Q: The target is a fungal superoxide dismutase, possibly just one domain of it: MSSKFELPPLPYEYKALEPYISEEIMTLHHKKHHQTYVNGYNAAVESLSKLAGDSSPQAARQQIGLQSAIKFNGGGHINHSLFWKNLAPAGTTGLKSDGSGIETPSLAKAINETWKEEDSEDSKDCYKRFKDEFIAAALGIQGSGWAWLVLNAPKKRLEIITTPNQDPVLAPYVPLFGVDMWEHAFYLQYKNVKPDYLSAIWNVINFHEAEKRLNEGISSKGKM

The starting design is a 64-residue minibinder: ESEQLKIKKKVIRLIFIILNAMRRYLGMEDPFKKQFDKLKKKFTEADSEFKDDFDSLEKEDEDD

Predicted complex (target, then binder):
């Protein structure tokens, strides 16, 4: 068995997210971009292992550079591994057909509780506020990064956060789903029109996977 | 502690954070253990003081 990370397979065909995310993007994004993060992480860990016995100032400077490479490539591998699973072909995602919400009961309840403004508010209004807030957070990213729906495990509440570059979601948060806001995720199809990308990708966000992650995060005391 | 030792401890903690995220989010228990144990061996052989750092991280990872 290898101690190196490997590129995980997609859970669907490369064309499966058409017309929302093109086969061309999915092919390059998975086979090239994600593979590069895997290779970069493996190389950085190997280099670090070789420096374990070297106490020189030069080795210390090299180890500082390796911290950056490990965080960037390791984070990139984590983020993209989560990403493929939190996407799914349209019609299989748990979105209601009328666009009024999601069918996933635990996540729907958590969204209602987090985004209600009154105790008896209609769930479709809570869902709309959630979606609007997520899209606004994604559009507000300066440079490259990710927008995430997360569970704040200690508080048992949902939050929307952003991470710069390839920084992974860290404790105490549990990532439920993320959307890649790097240009490699959308530029070949949507060019500079981020709102069109976000409108499109919403049709393929896998809320069943987000539900699974929510339920696992709630039941996994202390592992977060 | 020397400055070089502090840097190595930071890198070890960073790797643990990345590997733990892989284990938790992606279910990669065996790759986590193999890579962590390999690094623990390499660093502890170089300086036995690192054993405490790795043991502390393993303790943080234990159930409840």
């Amino acid at each position: 068995m290898s101690s190196k990370f490997e590129l995980p397979p997609l859970p669907y065909e490369y064309k499966a997210l058409e017309p929302y995310i093109s086969e061309e993007i999915m092919t390059l994004h998975h086979k090239k971009h994600h593979q590069t993060y895997v290779n970069g992480y493996n190389a950085a860990v190997e280099s670090l292992s070789k420096l374990a016995g070297d106490s020189s100032p030069q080795a210390a400077r090299q180890q500082i550079g390796l911290q950056s490479a490990i965080k960037f490539n390791g984070g990139g591998h984590i983020n993209h591994s989560l990403f493929w699973k939190n996407l799914a072909p349209a019609g299989t995602t748990g979105l209601k057909s009328d666009g009024s919400g999601i069918e996933t009961p635990s996540l729907a309840k958590a969204i209602n509780e987090t985004w209600k403004e009154e105790d008896s508010e209609d769930s479709k209004d809570c869902y709309k506020r959630f979606k609007d807030e997520f899209i606004a957070a994604a559009l507000g990213i300066q440079g490259s990064g990710w927008a995430w729906l997360v569970l704040n495990a200690p508080k048992k509440r949902l939050e929307i956060i952003t991470t710069p570059n390839q920084d992974p979601v860290l404790a105490p948060y549990v990532p439920l789903f993320g959307v890649d806001m790097w240009e490699h995720a959308f530029y070949l199809q949507y060019k500079n029109v981020k709102p069109d990308y976000l409108s499109a990708i919403w049709n393929v966000i896998n809320f069943h996977e987000a539900e699974k992650r929510l339920n696992e995060g709630i039941s996994s005391k202390g592992k977060m | 502690e020397s400055e070089q030792l502090k840097i190595k401890k930071k890198v070890i903690r960073l790797i643990f954070i990345i590997l733990n995220a892989m284990r938790r989010y992606l279910g990669m228990e065996d790759p986590f253990k193999k890579q962590f144990d390999k690094l623990k061996k390499k660093f502890t052989e170089a300086d036995s003081e690192f054993k405490d750092d790795f043991d502390s991280l393993e303790k943080e990872d234990e159930d409840d």

Where on the target does it sit?

A: On a largely helical surface that includes target Tyr41 to Ala52 and Ala60 to Leu82, along with the loop between them, the N-terminal segment and residues near Val169. The binder meets it with its first two helices. None of these binders has been made or assayed, so all structures and binding effects are predictions.

Q: For binding, is the binder change Leu39Arg an upgrade or a downgrade?

A: A large predicted downgrade. Leu39, on helix 2, rests against target Val45 and Ser49. With arginine there, the binder cannot be placed reliably, so its new contacts are unknown. A long, charged side chain probably suits this partly nonpolar patch poorly. The starting design remains the parent sequence.

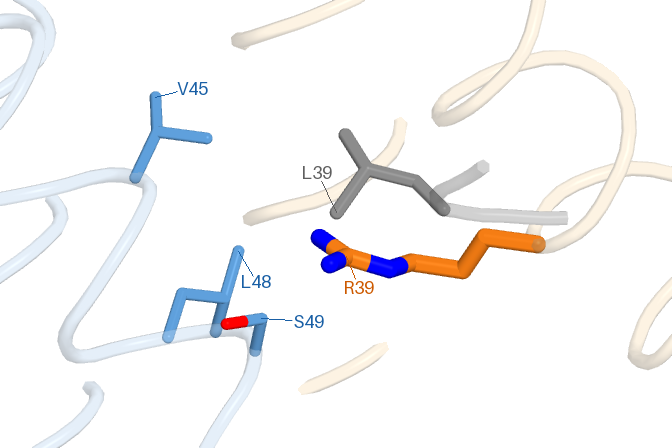
Leu39Arg beside target Val45, Leu48 and Ser49, with the old side chain gray, the new one orange and target residues blue. Dashes in these pictures mark polar contacts in a single prediction; only those that persist from model to model count as bonds in the text.

Q: True or false: compared with the parent sequence, Lys10Asn changes binding very little.

A: True, as modelled. Both side chains only graze target Gln67 from helix 1, which suggests there is little to lose. Binder Tyr25 adds a hydrogen bond to the backbone of target Tyr173 without evident benefit, and the change is not kept.

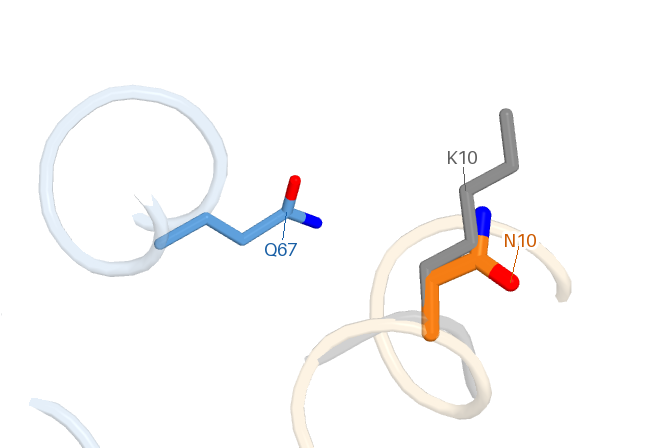
Lys10Asn near target Gln67.

Q: Is Lys8Phe a neutral change as far as binding goes?

A: No, it is predicted to be very detrimental. Lys8, on helix 1, hydrogen-bonds to the backbone of target Ala52 and Asp54 and leans on Gln63. Phenylalanine retains the Gln63 contact, but its ring cannot donate those bonds, a likely part of the cost. Binder Arg24 also loses its bonds to the backbone of target Lys223 and Met224.

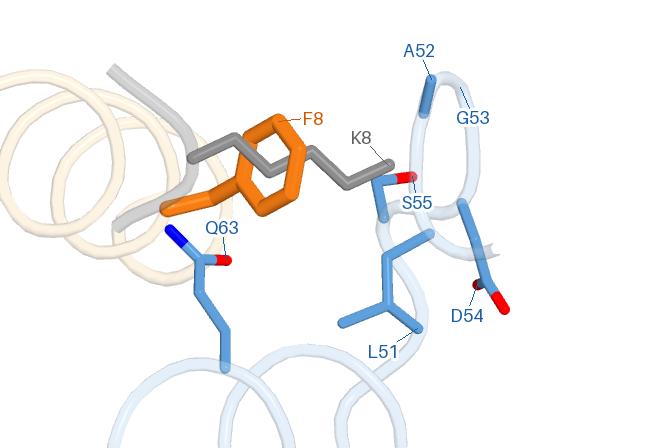
Lys8Phe with target Leu51 through Ser55 and Gln63.

Q: Suppose Ile15Met and Leu26Ser were both present. Would this become a poorer binder?

A: Yes, a far poorer one is expected. In the parent sequence, Ile15 sits against target Leu48 and Ile70, while Leu26, farther along helix 1, covers target Ser81 and Leu82. No dependable bound arrangement emerges for the mutant. Reshaping one hydrophobic contact and making another small and polar may loosen the helix, though the pair cannot show which matters more.

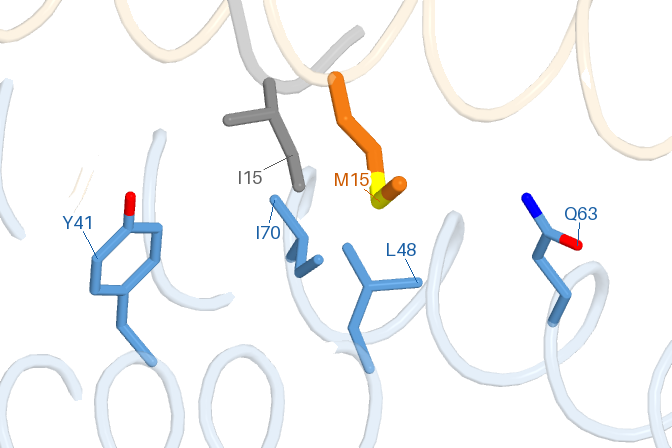
Ile15Met among target Tyr41, Leu48, Gln63 and Ile70.

Q: Does binding survive Lys8Gln plus Met22Phe intact?

A: No, predicted binding weakens. Gln8 keeps the bond to the target's Asp54 backbone and adds one to Gln63, but loses the one to Ala52. Met22, on helix 1, touches target Phe5, His77 and Ile78, whereas the stiffer Phe22 meets Tyr41, Gly74 and Ile78. The binder shifts, and its Val11 and Leu19 leave target Leu48 and Phe5, respectively. Neither change can be blamed alone.

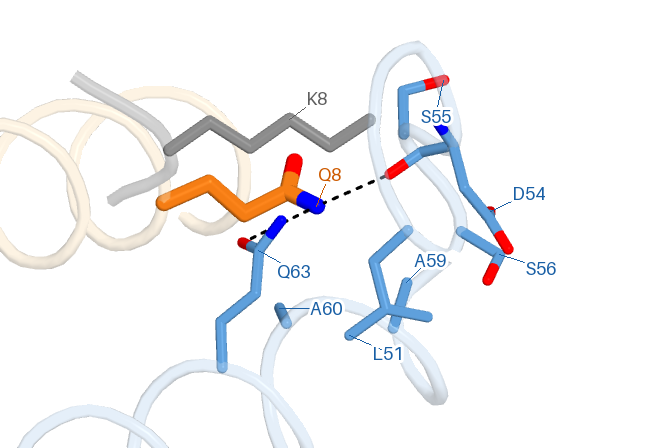
Lys8Gln with target Asp54, Ser55, Ala60 and Gln63.

Q: Would a mutant with Val11Arg and Ile15Tyr bind better or worse than the parent sequence?

A: Much worse, by prediction. Val11 nestles among target Leu48, Gln63 and Gln67, and binder Ile15, a helical turn away, shares the Leu48 contact. The mutant has no trustworthy placement. Both replacements are larger and more polar, so crowding is a plausible cause.

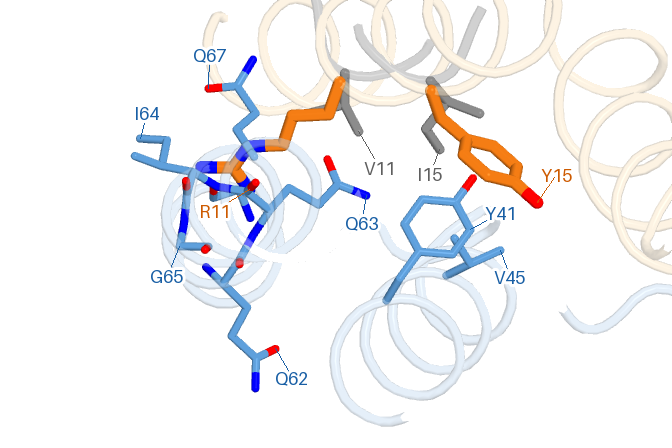
Val11Arg and Ile15Tyr laid onto the earlier design's pose, with target Tyr41, Val45, Gln63, Ile64 and Gln67.

Q: Is Val11Ala an upgrade or a downgrade?

A: A predicted upgrade, and it joins the parent sequence. Alanine still touches target Leu48 and Gln67 while giving up Gln63. Binder Lys34 now reaches target Ser3, and binder Ala46 reaches target Ala52, although binder Arg24 loses its bond to target Met224. A smaller side chain here may let the helices settle more comfortably.

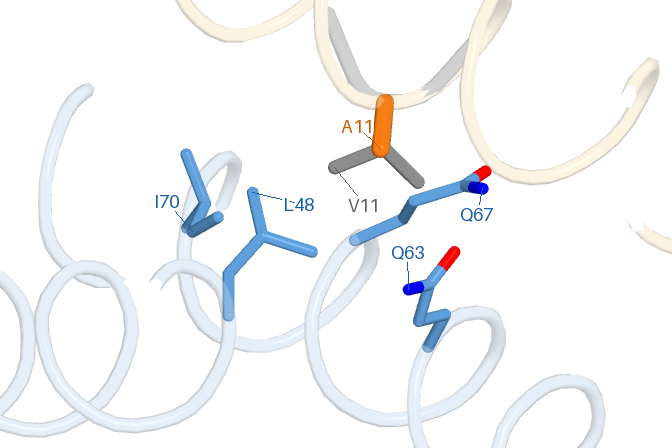
Val11Ala among target Leu48, Gln63, Gln67 and Ile70.

Q: True or false: Asp30Leu with Glu62Lys makes little difference to binding.

A: False; computed binding deteriorates. Asp30, on helix 2, touches target Met1, while leucine finds no lasting partner. Binder position 62, on helix 3, has no consistent target contact with either side chain. The pair also makes the binder more positive, but the contacts do not settle the cause.

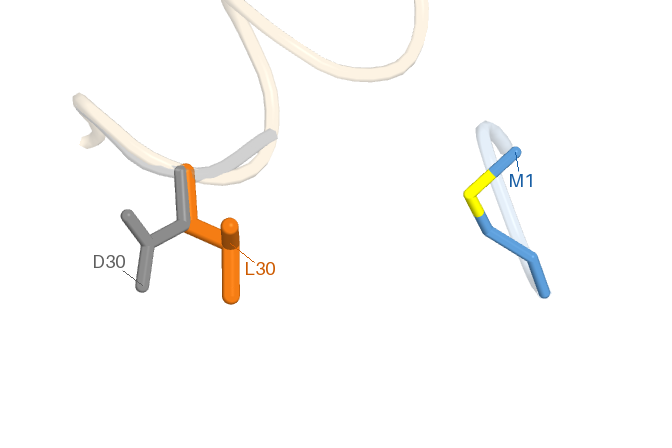
Asp30Leu near target Met1.

Q: Is Lys8Gln neutral on its own?

A: No, it is strongly detrimental in the prediction. Glutamine lies against target Gln63 but makes neither of lysine's backbone bonds to target Ala52 and Asp54, perhaps because it is shorter and uncharged. Binder Gln35 also loses its bond to target Ser3. Since the parent sequence now carries Ala11, this does not cleanly separate the earlier pairing with Met22Phe.

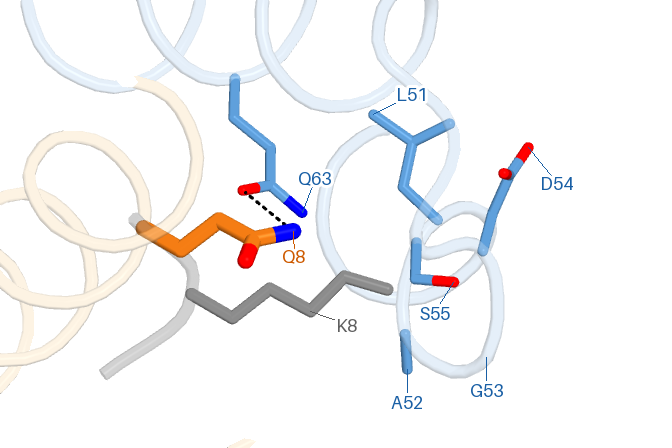
Lys8Gln with target Leu51 through Ser55 and Gln63.

Q: Suppose Ile7Leu were present. Would the binder be poorer for it?

A: No, it is predicted to be better, and Leu7 is carried forward. Both isomers contact target Ala60 and Ile64 from helix 1, and both bond through their backbone to target Gln67. Elsewhere, binder Ile18 gains target Ile70 as binder Ile15 loses target Leu48. Leucine's different branching may fit more easily, but the contacts offer no clear explanation.

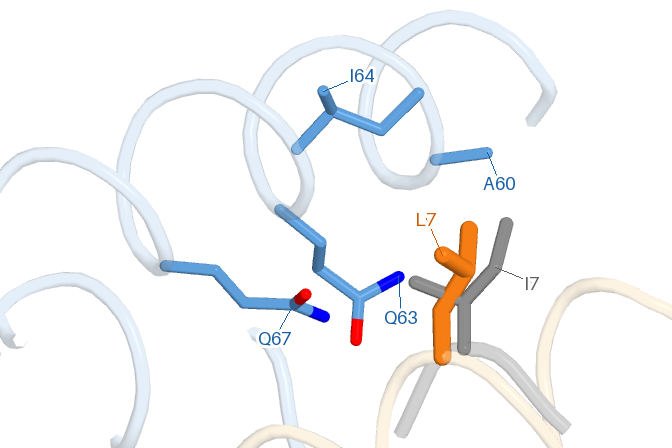
Ile7Leu against target Ala60, Gln63, Ile64 and Gln67.

Q: Does binding come through Leu7Lys intact?

A: No, it is expected to weaken, so leucine stays. Lysine still touches target Ile64, but the Ala60 contact and the bond to Gln67 disappear. The binder moves, with its Gln4 trading target Ser55 for Pro57. This nonpolar spot seems to prefer a branched hydrocarbon to a flexible chain with a charged tip.

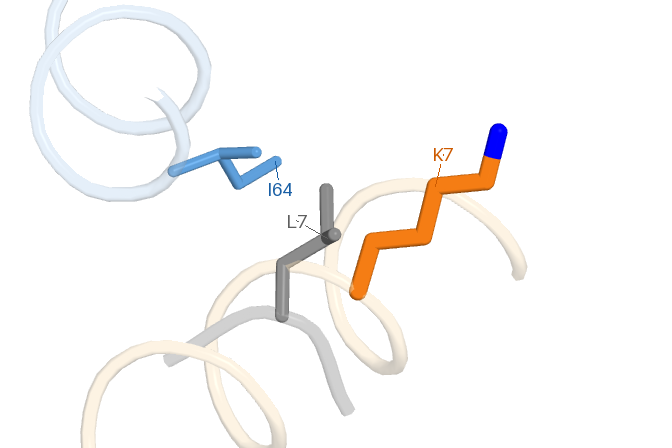
Leu7Lys beside target Ile64, with the old binder laid onto the new pose.

Q: Would the Lys8Ala mutant bind better or worse than the parent sequence?

A: Neither; it is modelled as about the same, and is not adopted. Lysine's contacts with target Ala52, Asp54 and Gln63 give way to alanine touching Ala60. The binder repositions, bringing its Ala11 onto target Ile64 and its Ile12 onto target Gln63. That new packing may offset the lost bond, so lysine is not indispensable here.

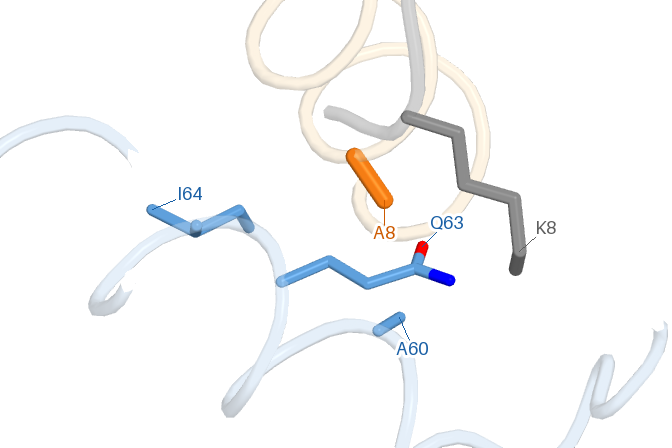
Lys8Ala with target Ala60, Gln63 and Ile64, the old binder laid onto the new pose.

Q: Is Gln4Asn together with Pro31Ile an upgrade or a downgrade?

A: An upgrade in predicted binding, and both enter the parent sequence. Asn4, on helix 1, preserves glutamine's hydrogen bonds to the backbone of target Ser55 and Ser56, and adds bonds to the Ala60 backbone and to Gln63. On helix 2, Pro31 only brushes target Ser3, whereas Ile31 lies across Ser3, Lys4 and Phe5. Binder Arg24 lets go of target Lys223. The shorter amide, the added hydrophobic surface or both could account for the gain.

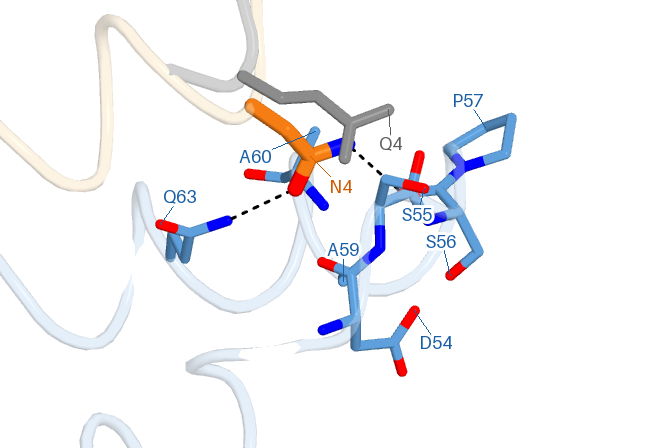
Gln4Asn with target Ser55, Ser56, Ala60 and Gln63.

Q: True or false: Lys8Arg leaves binding much as it is.

A: False; predicted binding deteriorates sharply. Arginine keeps the positive charge and the bonds to the backbone of target Leu51 and Asp54, even adding one to Ala52. However, it loses lysine's packing against target Ala52 and Gln63, and binder positions 4 and 8 both stop bonding to Gln63. Its broad tip may disturb that network, which would explain why matching the charge is not enough.

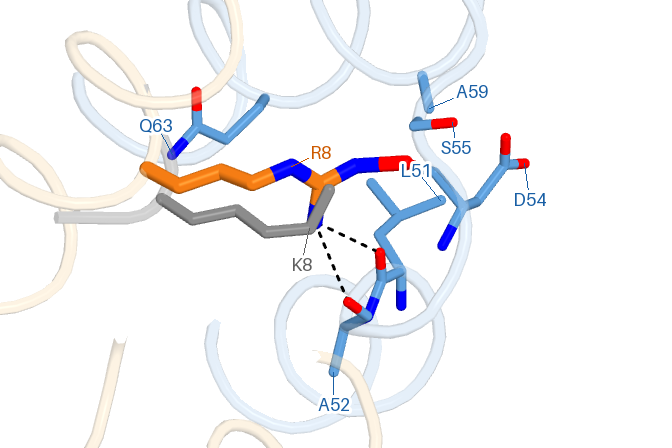
Lys8Arg with target Leu51, Ala52, Asp54 and Gln63.

Q: Is Ile15Met by itself a neutral change?

A: No, it is computed to be highly detrimental. Ile15 now rests on target Val45 and Ile70, while methionine merely skims Tyr41 and Ile70. Binder Gln35 also loses its packing against target Tyr41. Isoleucine's compact, branched shape probably matters as well as its hydrophobicity. This change could have contributed to the earlier loss with Leu26Ser, whose own effect remains unknown.

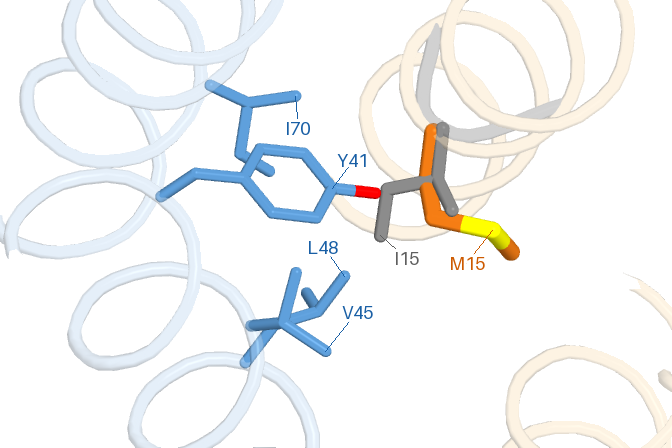
Ile15Met among target Tyr41, Val45, Leu48 and Ile70.

Q: Suppose the binder carried Ile17Thr. Would it bind more poorly?

A: No, it is predicted to be about as good as before. Either side chain makes only glancing contact with target Leu170, so this helix 1 position appears peripheral enough to accept a smaller, polar residue. The parent sequence keeps isoleucine.

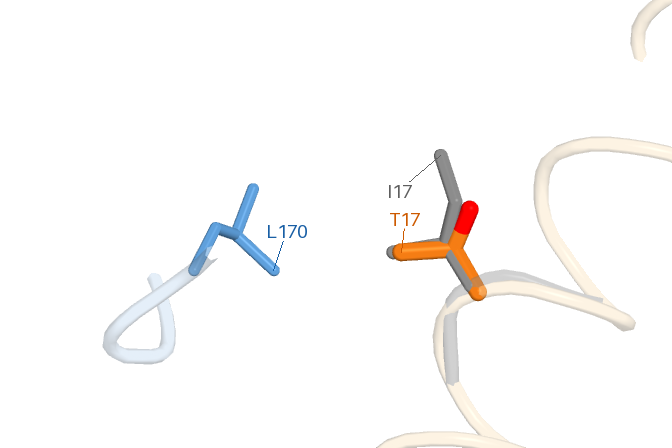
Ile17Thr near target Leu170.

Q: Which design comes out best overall?

A: The one combining Gln4Asn, Ile7Leu, Val11Ala and Pro31Ile, which is predicted to bind far better than the start, with a confidently modelled interface: ESENLKLKKKAIRLIFIILNAMRRYLGMEDIFKKQFDKLKKKFTEADSEFKDDFDSLEKEDEDD

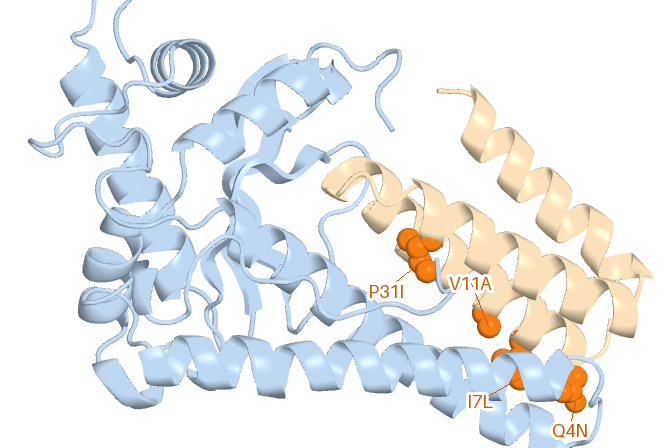
The whole final complex, with the target pale blue, the binder pale orange and side chains that differ from the start as orange spheres.

Q: What does this target want from a binder?

A: The predictions favor a closely fitted hydrophobic face on helix 1: leucine at 7 against target Ala60 and Ile64, a small alanine at 11 by target Leu48 and Gln67, and isoleucine at 15 against target Val45 and Ile70. Binder Leu14, Ile18, Met22, Tyr25 and Leu26 extend that face, though their individual contributions are not isolated.

Near the target's Asp54 loop, they favor side chains that donate hydrogen bonds to backbone, namely binder Asn4 and Lys8. On helix 2, they favor Leu39 against target Val45 and Ile31 on the target's N-terminal segment, with Asn4 and Ile31 supported only as a pair. Binder positions 10 and 17 tolerate the polar replacements tried.

The changes to avoid are lysine at 7, arginine at 39, methionine at 15, and bulky residues at 11 and 15 together. At position 8, alanine is tolerated with a shift in placement, but the predictions strongly prefer lysine to phenylalanine, glutamine or arginine.